User: The target is an archaeal DUF3892 domain-containing protein.

Target sequence: MTDKWADYLISAVKYNEKKYHIIKVRSHEDIGDKVGPSFEESRKTVVSNLKKGKTYCTIIMKEKWTKGAPIKIVQINGKEFIKTYSNNKEEDNLGELQEL

Starting antibody Fv, numbered sequentially along each chain: VH: QVQLKESGPGLVAPSQSLSITCTVSGFSLTDYAVHWVRQPPGKGLEWLGVIEDRGGKVYNSALMSRLSINRDNSKSQVFLKLNSLQTDDTAIYYCARDKRPHPLVLAYWGQGTLVTVSA VL: DIQMTQSPASLSASVGETVTITCRASENVYLRLAWYQHKQGKSPQLLVYNTDKLAEGVPSRFSGSGSGTQFSLKINSLQPEDFGSYYCQHDYGDRLTFGGGTKLEIK

Backbone model:
């Protein structure tokens, strides 16, 4: 049994020009004791996977991959956003990640 | 070993404030969300709120005007404050840690502390 | 807020029987549904998360199912230690709500 941080790990994010909406992310499969190879996926895919019960967590490279924070869907005024920090701002926000 | 332990006042008068401390060990508060849940006598579980690993807070909407949750990460403590107490605030109060990466799934619970609100 | 409705409110069953407890959400919660056991004098204990995933150490006689707004907890071959109360809980979004609970009494 290995201690996965999540089903998928996000290392980078691309926001739209206005910076309130995610276009795509760089994801990795969590293999347990390793961060898997990267692939890109759309915001829509991330949201769909979260709804299906898959888990996502951010990761940050320091000396090695370091776990960040769980990613969740937050509903604000009938709209869905993906965030690592609960607040009332109508925006996606995965914290400080490398920008794609 | 993950442990959570609630410490509260036992008996409190109406109109006063309740303060309960959850002391945790075996994990860092910056890595996990901690929730507060209560159970009034003869009734079901009622979620009160959460302080997230990054410090974000979400409260039960019915109680948010009287409720605050804070923490001291260096002391491994989470605090619940509930103002303007009424007798129906009598309950066993629990703190619980999430099942990361599921911040709203409550995997580890304290033993609970009974608070009686009575004149 | 999403409301969770459990049924039945109470039931009695004999050791060895199979029981099913149901939970209905007022809105689609997809698969974001957990179950807890709460025995008198003890802390609540997570049984199931994400609809059908057993928590560590939970016997395989417990199983969860459902999706969307309709969910069930099934307990096969009841044991004396299974009496107590059972709560469903959604975890969709940034807050959670418990159901009203089901009291299971063993005959």
């Amino acid at each position: 049994m290995t201690d996965k941080w999540a089903d998928y790990l996000i290392s980078a994010v691309k926001y739209n020009e206005k910076k309130y909406h995610i276009i795509k992310v760089r994801s990795h499969e969590d293999i347990g004791d390793k961060v898997g190879p990267s692939f890109e996926e759309s915001r829509k895919t991330v949201v769909s996977n979260l709804k299906k019960g898959k888990t996502y967590c951010t990761i940050i490279m320091k000396e090695k991959w370091t776990k960040g924070a769980p990613i969740k869907i937050v509903q604000i005024n009938g709209k869905e956003f993906i965030k690592t920090y609960s607040n009332n701002k109508e925006e996606d926000n995965l914290g400080e990640l490398q920008e794609l | 070993q993950v442990q959570l332990k609630e410490s509260g006042p036992g008996l409190v008068a109406p109109s006063q404030s309740l303060s309960i401390t959850c002391t945790v060990s075996g994990f860092s508060l910056t890595d996990y969300a901690v929730h507060w849940v209560r159970q009034p006598p003869g009734k079901g579980l009622e979620w009160l709120g959460v302080i997230e690993d990054r410090g974000g807070k979400v409260y039960n909407s019915a109680l948010m005007s009287r409720l605050s949750i804070n923490r001291d990460n260096s002391k491994s403590q989470v605090f619940l404050k509930l103002n303007s107490l009424q007798t129906d605030d009598t309950a066993i109060y629990y703190c619980a840690r999430d099942k990361r990466p599921h911040p709203l799934v409550l995997a580890y619970w304290g033993q609970g502390t009974l608070v009686t609100v009575s004149a | 807020d999403i409301q969770m409705t459990q049924s039945p409110a109470s039931l009695s069953a004999s050791v060895g029987e199979t029981v099913t407890i149901t939970c209905r959400a007022s809105e689609n919660v997809y698969l974001r549904l957990a179950w807890y056991q709460h025995k008198q004098g003890k802390s609540p204990q997570l049984l199931v998360y994400n609809t059908d995933k057993l928590a560590e150490g939970v016997p395989s006689r417990f199983s969860g199912s459902g999706s969307g707004t309709q969910f069930s907890l099934k307990i096969n071959s009841l044991q004396p230690e299974d009496f107590g109360s059972y709560y469903c809980q959604h975890d969709y979004g940034d807050r959670l709500t418990f159901g009203g609970g089901t009291k299971l009494e063993i005959k």

Model: All structures and binding changes here are computed predictions, not laboratory measurements.

User: Is a variant combining heavy-chain G55P with light-chain R32Y and G93E worth pursuing for binding? The original residues only graze the target: G55 at Y85, R32 at L50, and G93 at K72 and I73.

Model: No, it is predicted to bind far worse. No reliable pose emerges, so contacts cannot explain the loss, and no single mutation can be blamed. The starting design remains the baseline.

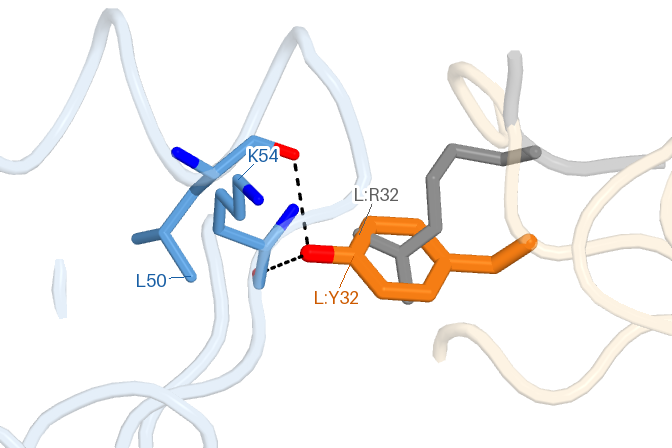
Light-chain R32Y near target L50 and K54, with the old side chain gray, the new one orange and target residues blue. Here and below, any dashes link polar atoms that lie close in one sampled model; a bond that most other predictions lack is treated as absent in the text.

User: How does light-chain Y92W alter recognition? The tyrosine hydrogen-bonds to target Q75 and E80.

Model: Predicted recognition improves, and this variant becomes the baseline. The tryptophan gives up those hydrogen bonds and lies against target K51 and I73. Its larger ring probably suits the nonpolar surface formed by the isoleucine and the lysine's hydrocarbon stem.

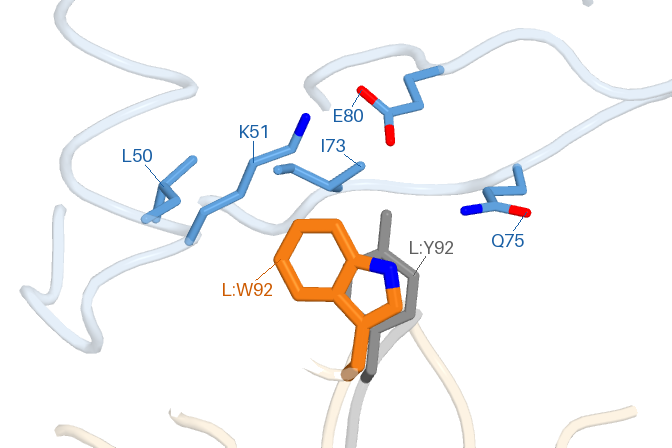
Light-chain Y92W with target L50, K51, I73, Q75 and E80.

User: True or false: light-chain Y30R would boost affinity. The tyrosine rests against target K51.

Model: False; predicted affinity falls sharply, so the tyrosine stays. The arginine puts a positive charge near target K51, and light-chain L31 loses its packing against target K52. Trading an aromatic contact for charge repulsion is the likely cost.

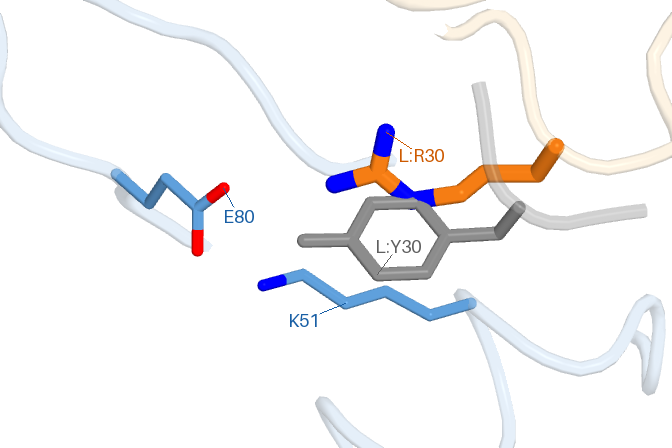
Light-chain Y30R with target K51 and E80.

User: Light-chain L31 sits against target K52. Is L31V worth pursuing?

Model: Yes, it is expected to bind better and joins the baseline. The valine only brushes target K51, K52 and G53, but light-chain N50 gains a hydrogen bond to the target's G53 backbone. Heavy-chain E52 and R54 also settle against target S86 and Y85, respectively. A shorter side chain may let the surrounding loops seat better.

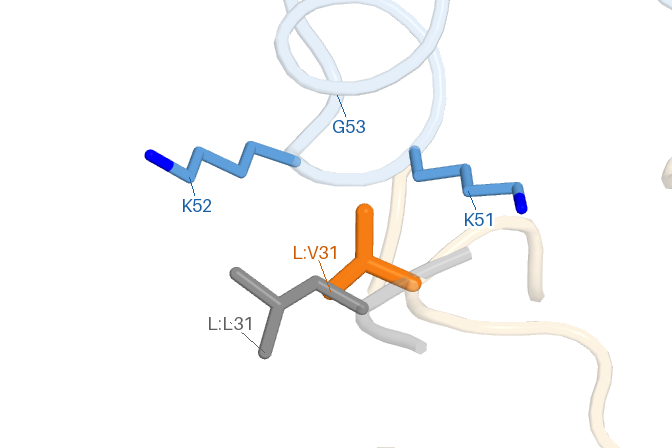
Light-chain L31V beside target K51, K52 and G53.

User: What does heavy-chain R54I do to recognition? This CDR-H2 arginine hydrogen-bonds to the target's G68 backbone and contacts its A69 and Y85.

Model: Modelled recognition is about the same, so the baseline holds. The isoleucine keeps only the A69 contact, and heavy-chain E52 loses its hold on target S86. Meanwhile, heavy-chain Y32 and R100 hydrogen-bond to target D3, and heavy-chain D53 forms a salt bridge with target K67. The gains and losses plausibly cancel.

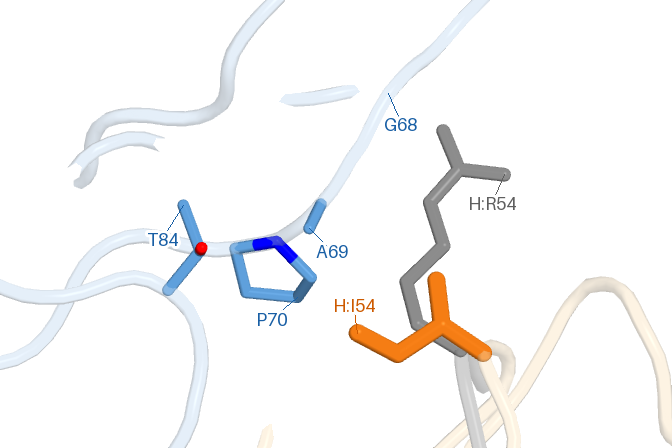
Heavy-chain R54I near target G68, A69, P70 and T84, with the old binder laid onto the new pose.

User: True or false: heavy-chain G55K and P101W with light-chain Y30F would raise affinity. G55 skims target Y85, P101 nestles against target A6 and T55, and Y30 leans on target K51.

Model: False; computed affinity drops steeply, and the variant is set aside. The lysine finds no lasting partner, while the phenylalanine keeps the K51 contact. The tryptophan touches target K4, W5, A6 and T55, hydrogen-bonding to the backbone of the first two. These added contacts do not explain the loss, and the three mutations' effects cannot be separated.

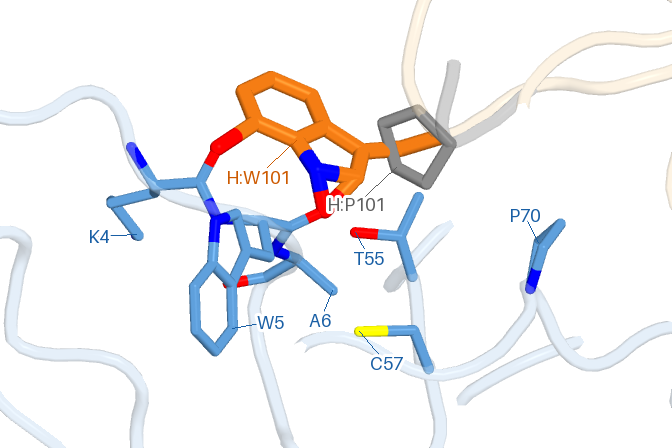
Heavy-chain P101W among target K4, W5, A6 and T55.

User: Is heavy-chain P101F with light-chain E27I and G93N worth pursuing? The proline contacts target A6 and T55, while E27 just reaches target Q75 and G93 grazes target K72 and I73.

Model: No, predicted binding is far worse, and the baseline stands. The pose is too uncertain to read contacts from. An aromatic ring again replaces the proline, but either light-chain mutation could also contribute.

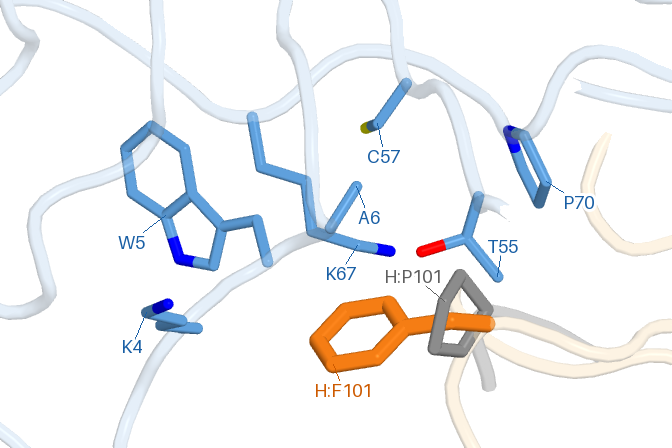
Heavy-chain P101F with target K4, W5, A6, T55 and P70.

User: How does light-chain L96P change recognition? This CDR-L3 leucine has no consistent contact with the target.

Model: Recognition is predicted to worsen, so the leucine stays. The proline does not engage the target either, yet contacts change elsewhere. For example, heavy-chain D53 gains a salt bridge to target K67, while heavy-chain R54 lets go of target G68 and Y85. The effect is presumably indirect, perhaps through loop shape or the pairing of the two antibody domains.

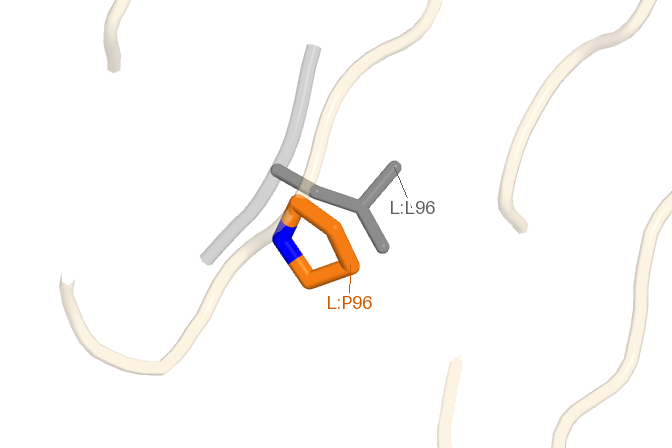
Light-chain L96P, with no target residue close enough to be drawn.

User: True or false: light-chain G93Y would increase affinity. The glycine makes only glancing contact with target K72 and I73.

Model: False; predicted affinity stays roughly level, and the baseline is unchanged. The tyrosine lies against target I73, Q75 and E80 and hydrogen-bonds to the last two, while light-chain W92 gains contact with target L50. There appears to be room for the ring, though the contacts do not explain why it brings no net benefit.

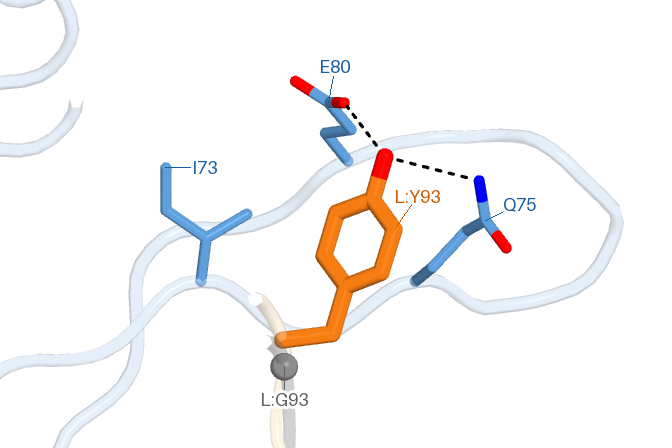
Light-chain G93Y with target I73, Q75 and E80.

User: Heavy-chain G56 lightly touches target Y85 and S86. Is G56R worth pursuing?

Model: Not for binding, which is predicted to be about the same, so the baseline stays. The arginine comes near the like-charged target K72, and the pose shifts. Heavy-chain E52 loses its salt bridge to that lysine and its hydrogen bonds to target S86. New links from heavy-chain Y32 and R100 to target D3, and from heavy-chain D53 to target K67, may compensate.

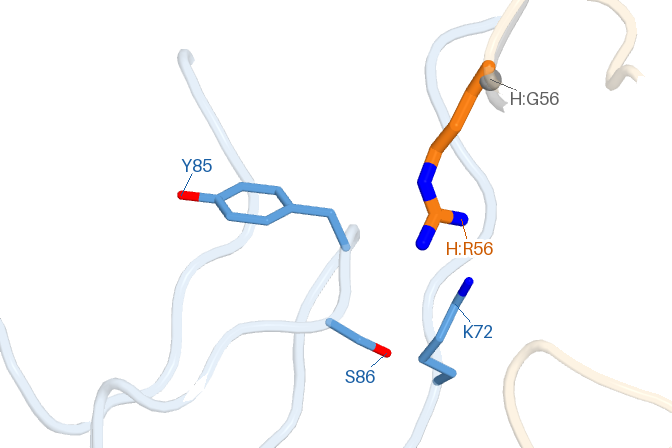
Heavy-chain G56R near target K72, Y85 and S86, with the old binder laid onto the new pose.

User: True or false: light-chain G93A would strengthen binding. This is again the glycine that brushes target K72 and I73.

Model: False; modelled affinity goes down, and the mutation is dropped. The alanine makes no stable target contact. Heavy-chain R54 loses its hydrogen bond to target G68, and heavy-chain P101 trades packing against target T55 for a backbone hydrogen bond. Alanine may sacrifice glycine's flexibility without supplying the contacts that tyrosine offers in return.

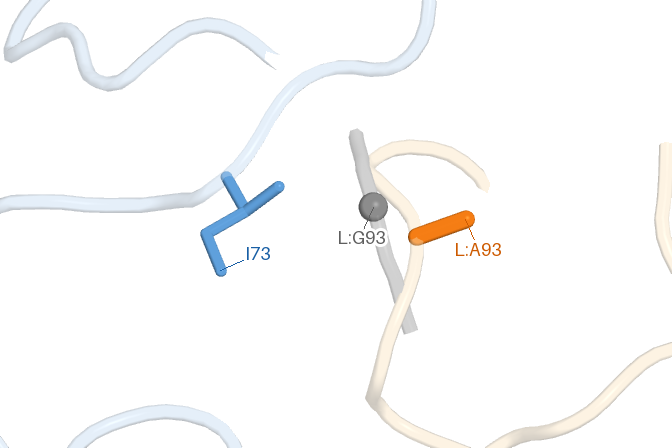
Light-chain G93A beside target I73.

User: How does heavy-chain P101L alone affect recognition? This CDR-H3 proline rests on target A6 and T55.

Model: Predicted recognition becomes far worse, so the proline is kept. The leucine retains both contacts and adds target W5, while heavy-chain R100 leaves target K67 and hydrogen-bonds to the target's K4 backbone. Proline's compact, rigid ring may hold the loop in a suitable shape. That would also fit the large losses in the variants carrying tryptophan or phenylalanine here.

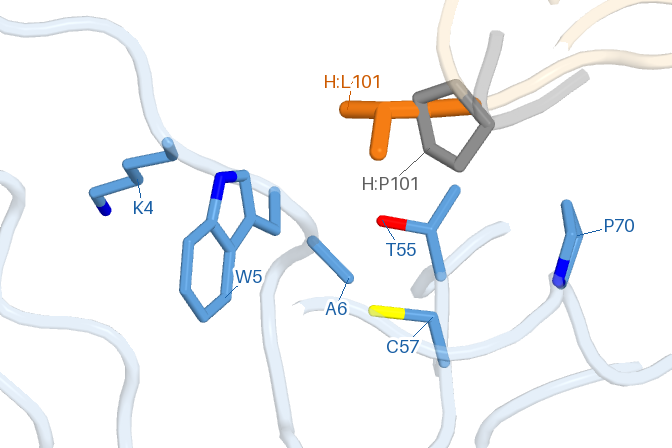
Heavy-chain P101L among target K4, W5, A6 and T55.

User: Is heavy-chain G56K worth taking forward? It replaces the glycine that skims target Y85 and S86.

Model: Not for binding; the prediction is essentially unchanged, and the baseline holds. Like arginine, the lysine sits near target K72 and the pose moves. Heavy-chain E52 loses its bonds to target K72 and S86, while heavy-chain Y32 and D53 pick up target D3 and K67. A positive charge here seems to exchange one set of polar contacts for another.

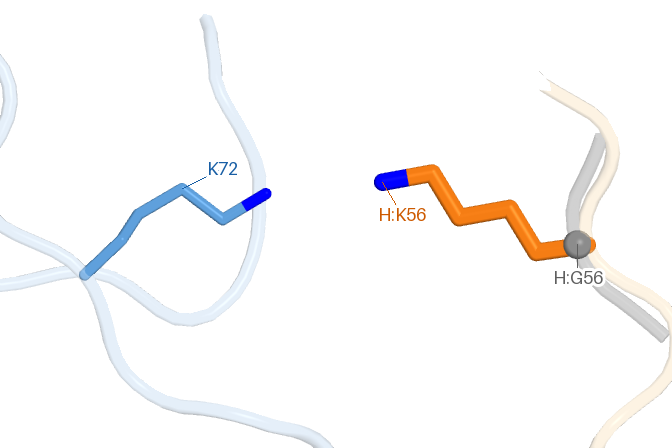
Heavy-chain G56K near target K72, with the old binder laid onto the new pose.

User: How do heavy-chain G56N and light-chain G93Y together alter recognition? The first glycine grazes target Y85 and S86, and the second grazes target K72 and I73.

Model: Computed recognition improves, and both mutations enter the baseline. The asparagine settles against target Y85, and the tyrosine again contacts target I73 and hydrogen-bonds to target Q75 and E80. Heavy-chain E52 releases target S86, but heavy-chain Y32 bonds to target D3, and heavy-chain D53 and R54 engage target K67. Since G93Y alone is neutral, the asparagine probably contributes, either by itself or in concert with the tyrosine. It may help by reaching Y85 without bringing a positive charge near K72.

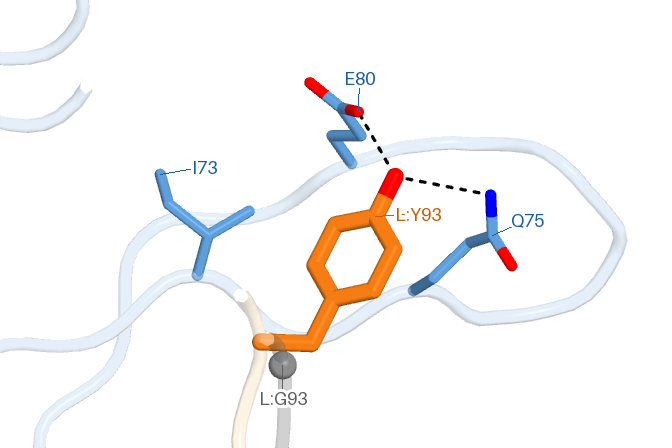
Light-chain G93Y alongside target I73, Q75 and E80.

User: True or false: heavy-chain R54K, N56I and P103A would boost affinity. R54 hydrogen-bonds to the target's K67 backbone and lies on its G68 and A69. N56 contacts target Y85, and P103 just reaches target P70.

Model: False; affinity is expected to fall, so none is kept. The lysine and isoleucine preserve their predecessors' contacts, while the alanine has no persistent partner. Losing proline's rigidity or asparagine's polar group could matter, but this variant isolates neither.

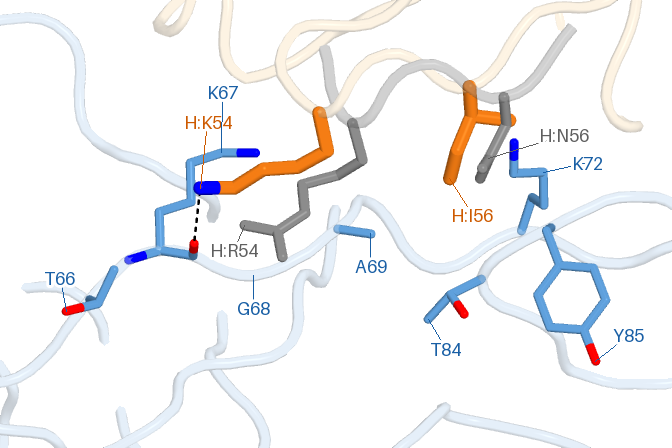
Heavy-chain R54K and N56I with target K67, G68, A69 and Y85.

User: Is heavy-chain R54I and V105I with light-chain R95K a variant worth pursuing? R54 bonds to the target's K67 backbone and touches its G68 and A69, whereas V105 and R95 make no regular target contact.

Model: Yes, it is predicted to bind better and becomes the baseline. Heavy-chain I54 rests on target A69, and the other two new residues still lack a steady partner on the target. Heavy-chain E52 gains contact with target P70, and light-chain R32 hydrogen-bonds to the target's K54 backbone. R54I alone is neutral on an earlier baseline, so the gain may reflect its new surroundings or indirect effects of the other two mutations.

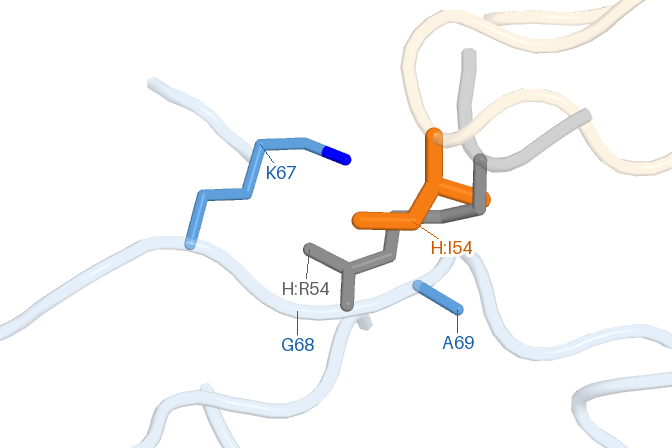
Heavy-chain R54I beside target K67, G68 and A69.

User: Which design is best overall?

Model: That last variant, which is predicted to bind far better than the start. It carries heavy-chain R54I, G56N and V105I, and light-chain L31V, Y92W, G93Y and R95K.

Its sequence: VH: QVQLKESGPGLVAPSQSLSITCTVSGFSLTDYAVHWVRQPPGKGLEWLGVIEDIGNKVYNSALMSRLSINRDNSKSQVFLKLNSLQTDDTAIYYCARDKRPHPLILAYWGQGTLVTVSA VL: DIQMTQSPASLSASVGETVTITCRASENVYVRLAWYQHKQGKSPQLLVYNTDKLAEGVPSRFSGSGSGTQFSLKINSLQPEDFGSYYCQHDWYDKLTFGGGTKLEIK

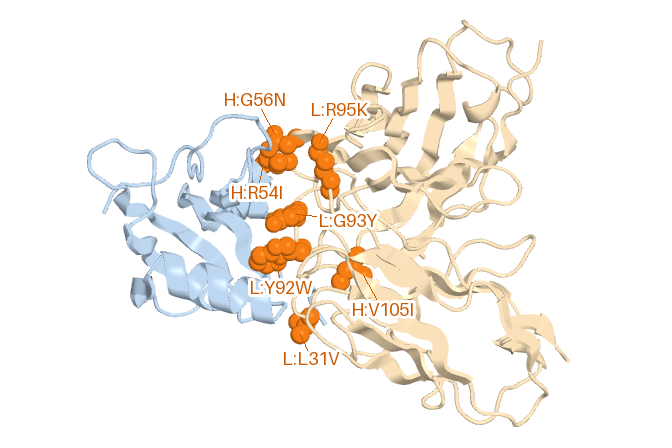
The whole final complex, with the target pale blue, the binder pale orange and side chains that differ from the start as orange spheres.

User: What does this target want from a binder?

Model: On the light chain, the predictions favor aromatic rings against the target's helix and nearby strands: Y30 on target K51, and W92 on target L50, K51 and I73. Light-chain Y93 adds hydrogen bonds to target Q75 and E80, though a gain appears only alongside heavy-chain N56. Beside target K52, light-chain position 31 does better with valine than leucine.

On the heavy chain, they favor proline at 101, against target A6 and T55. The best design also pairs acidic heavy-chain E52 and D53 with target K72 and K67, and hydrogen-bonds heavy-chain Y32 to target D3, although no variant tests those positions. Uncharged heavy-chain I54 and N56 cover target A69 and Y85.

The predictions argue against arginine at light-chain 30, alanine at light-chain 93, proline at light-chain 96 and bulky replacements for heavy-chain P101. A positive charge at heavy-chain 56 brings no computed benefit, and extra contacts alone do not ensure better predicted binding.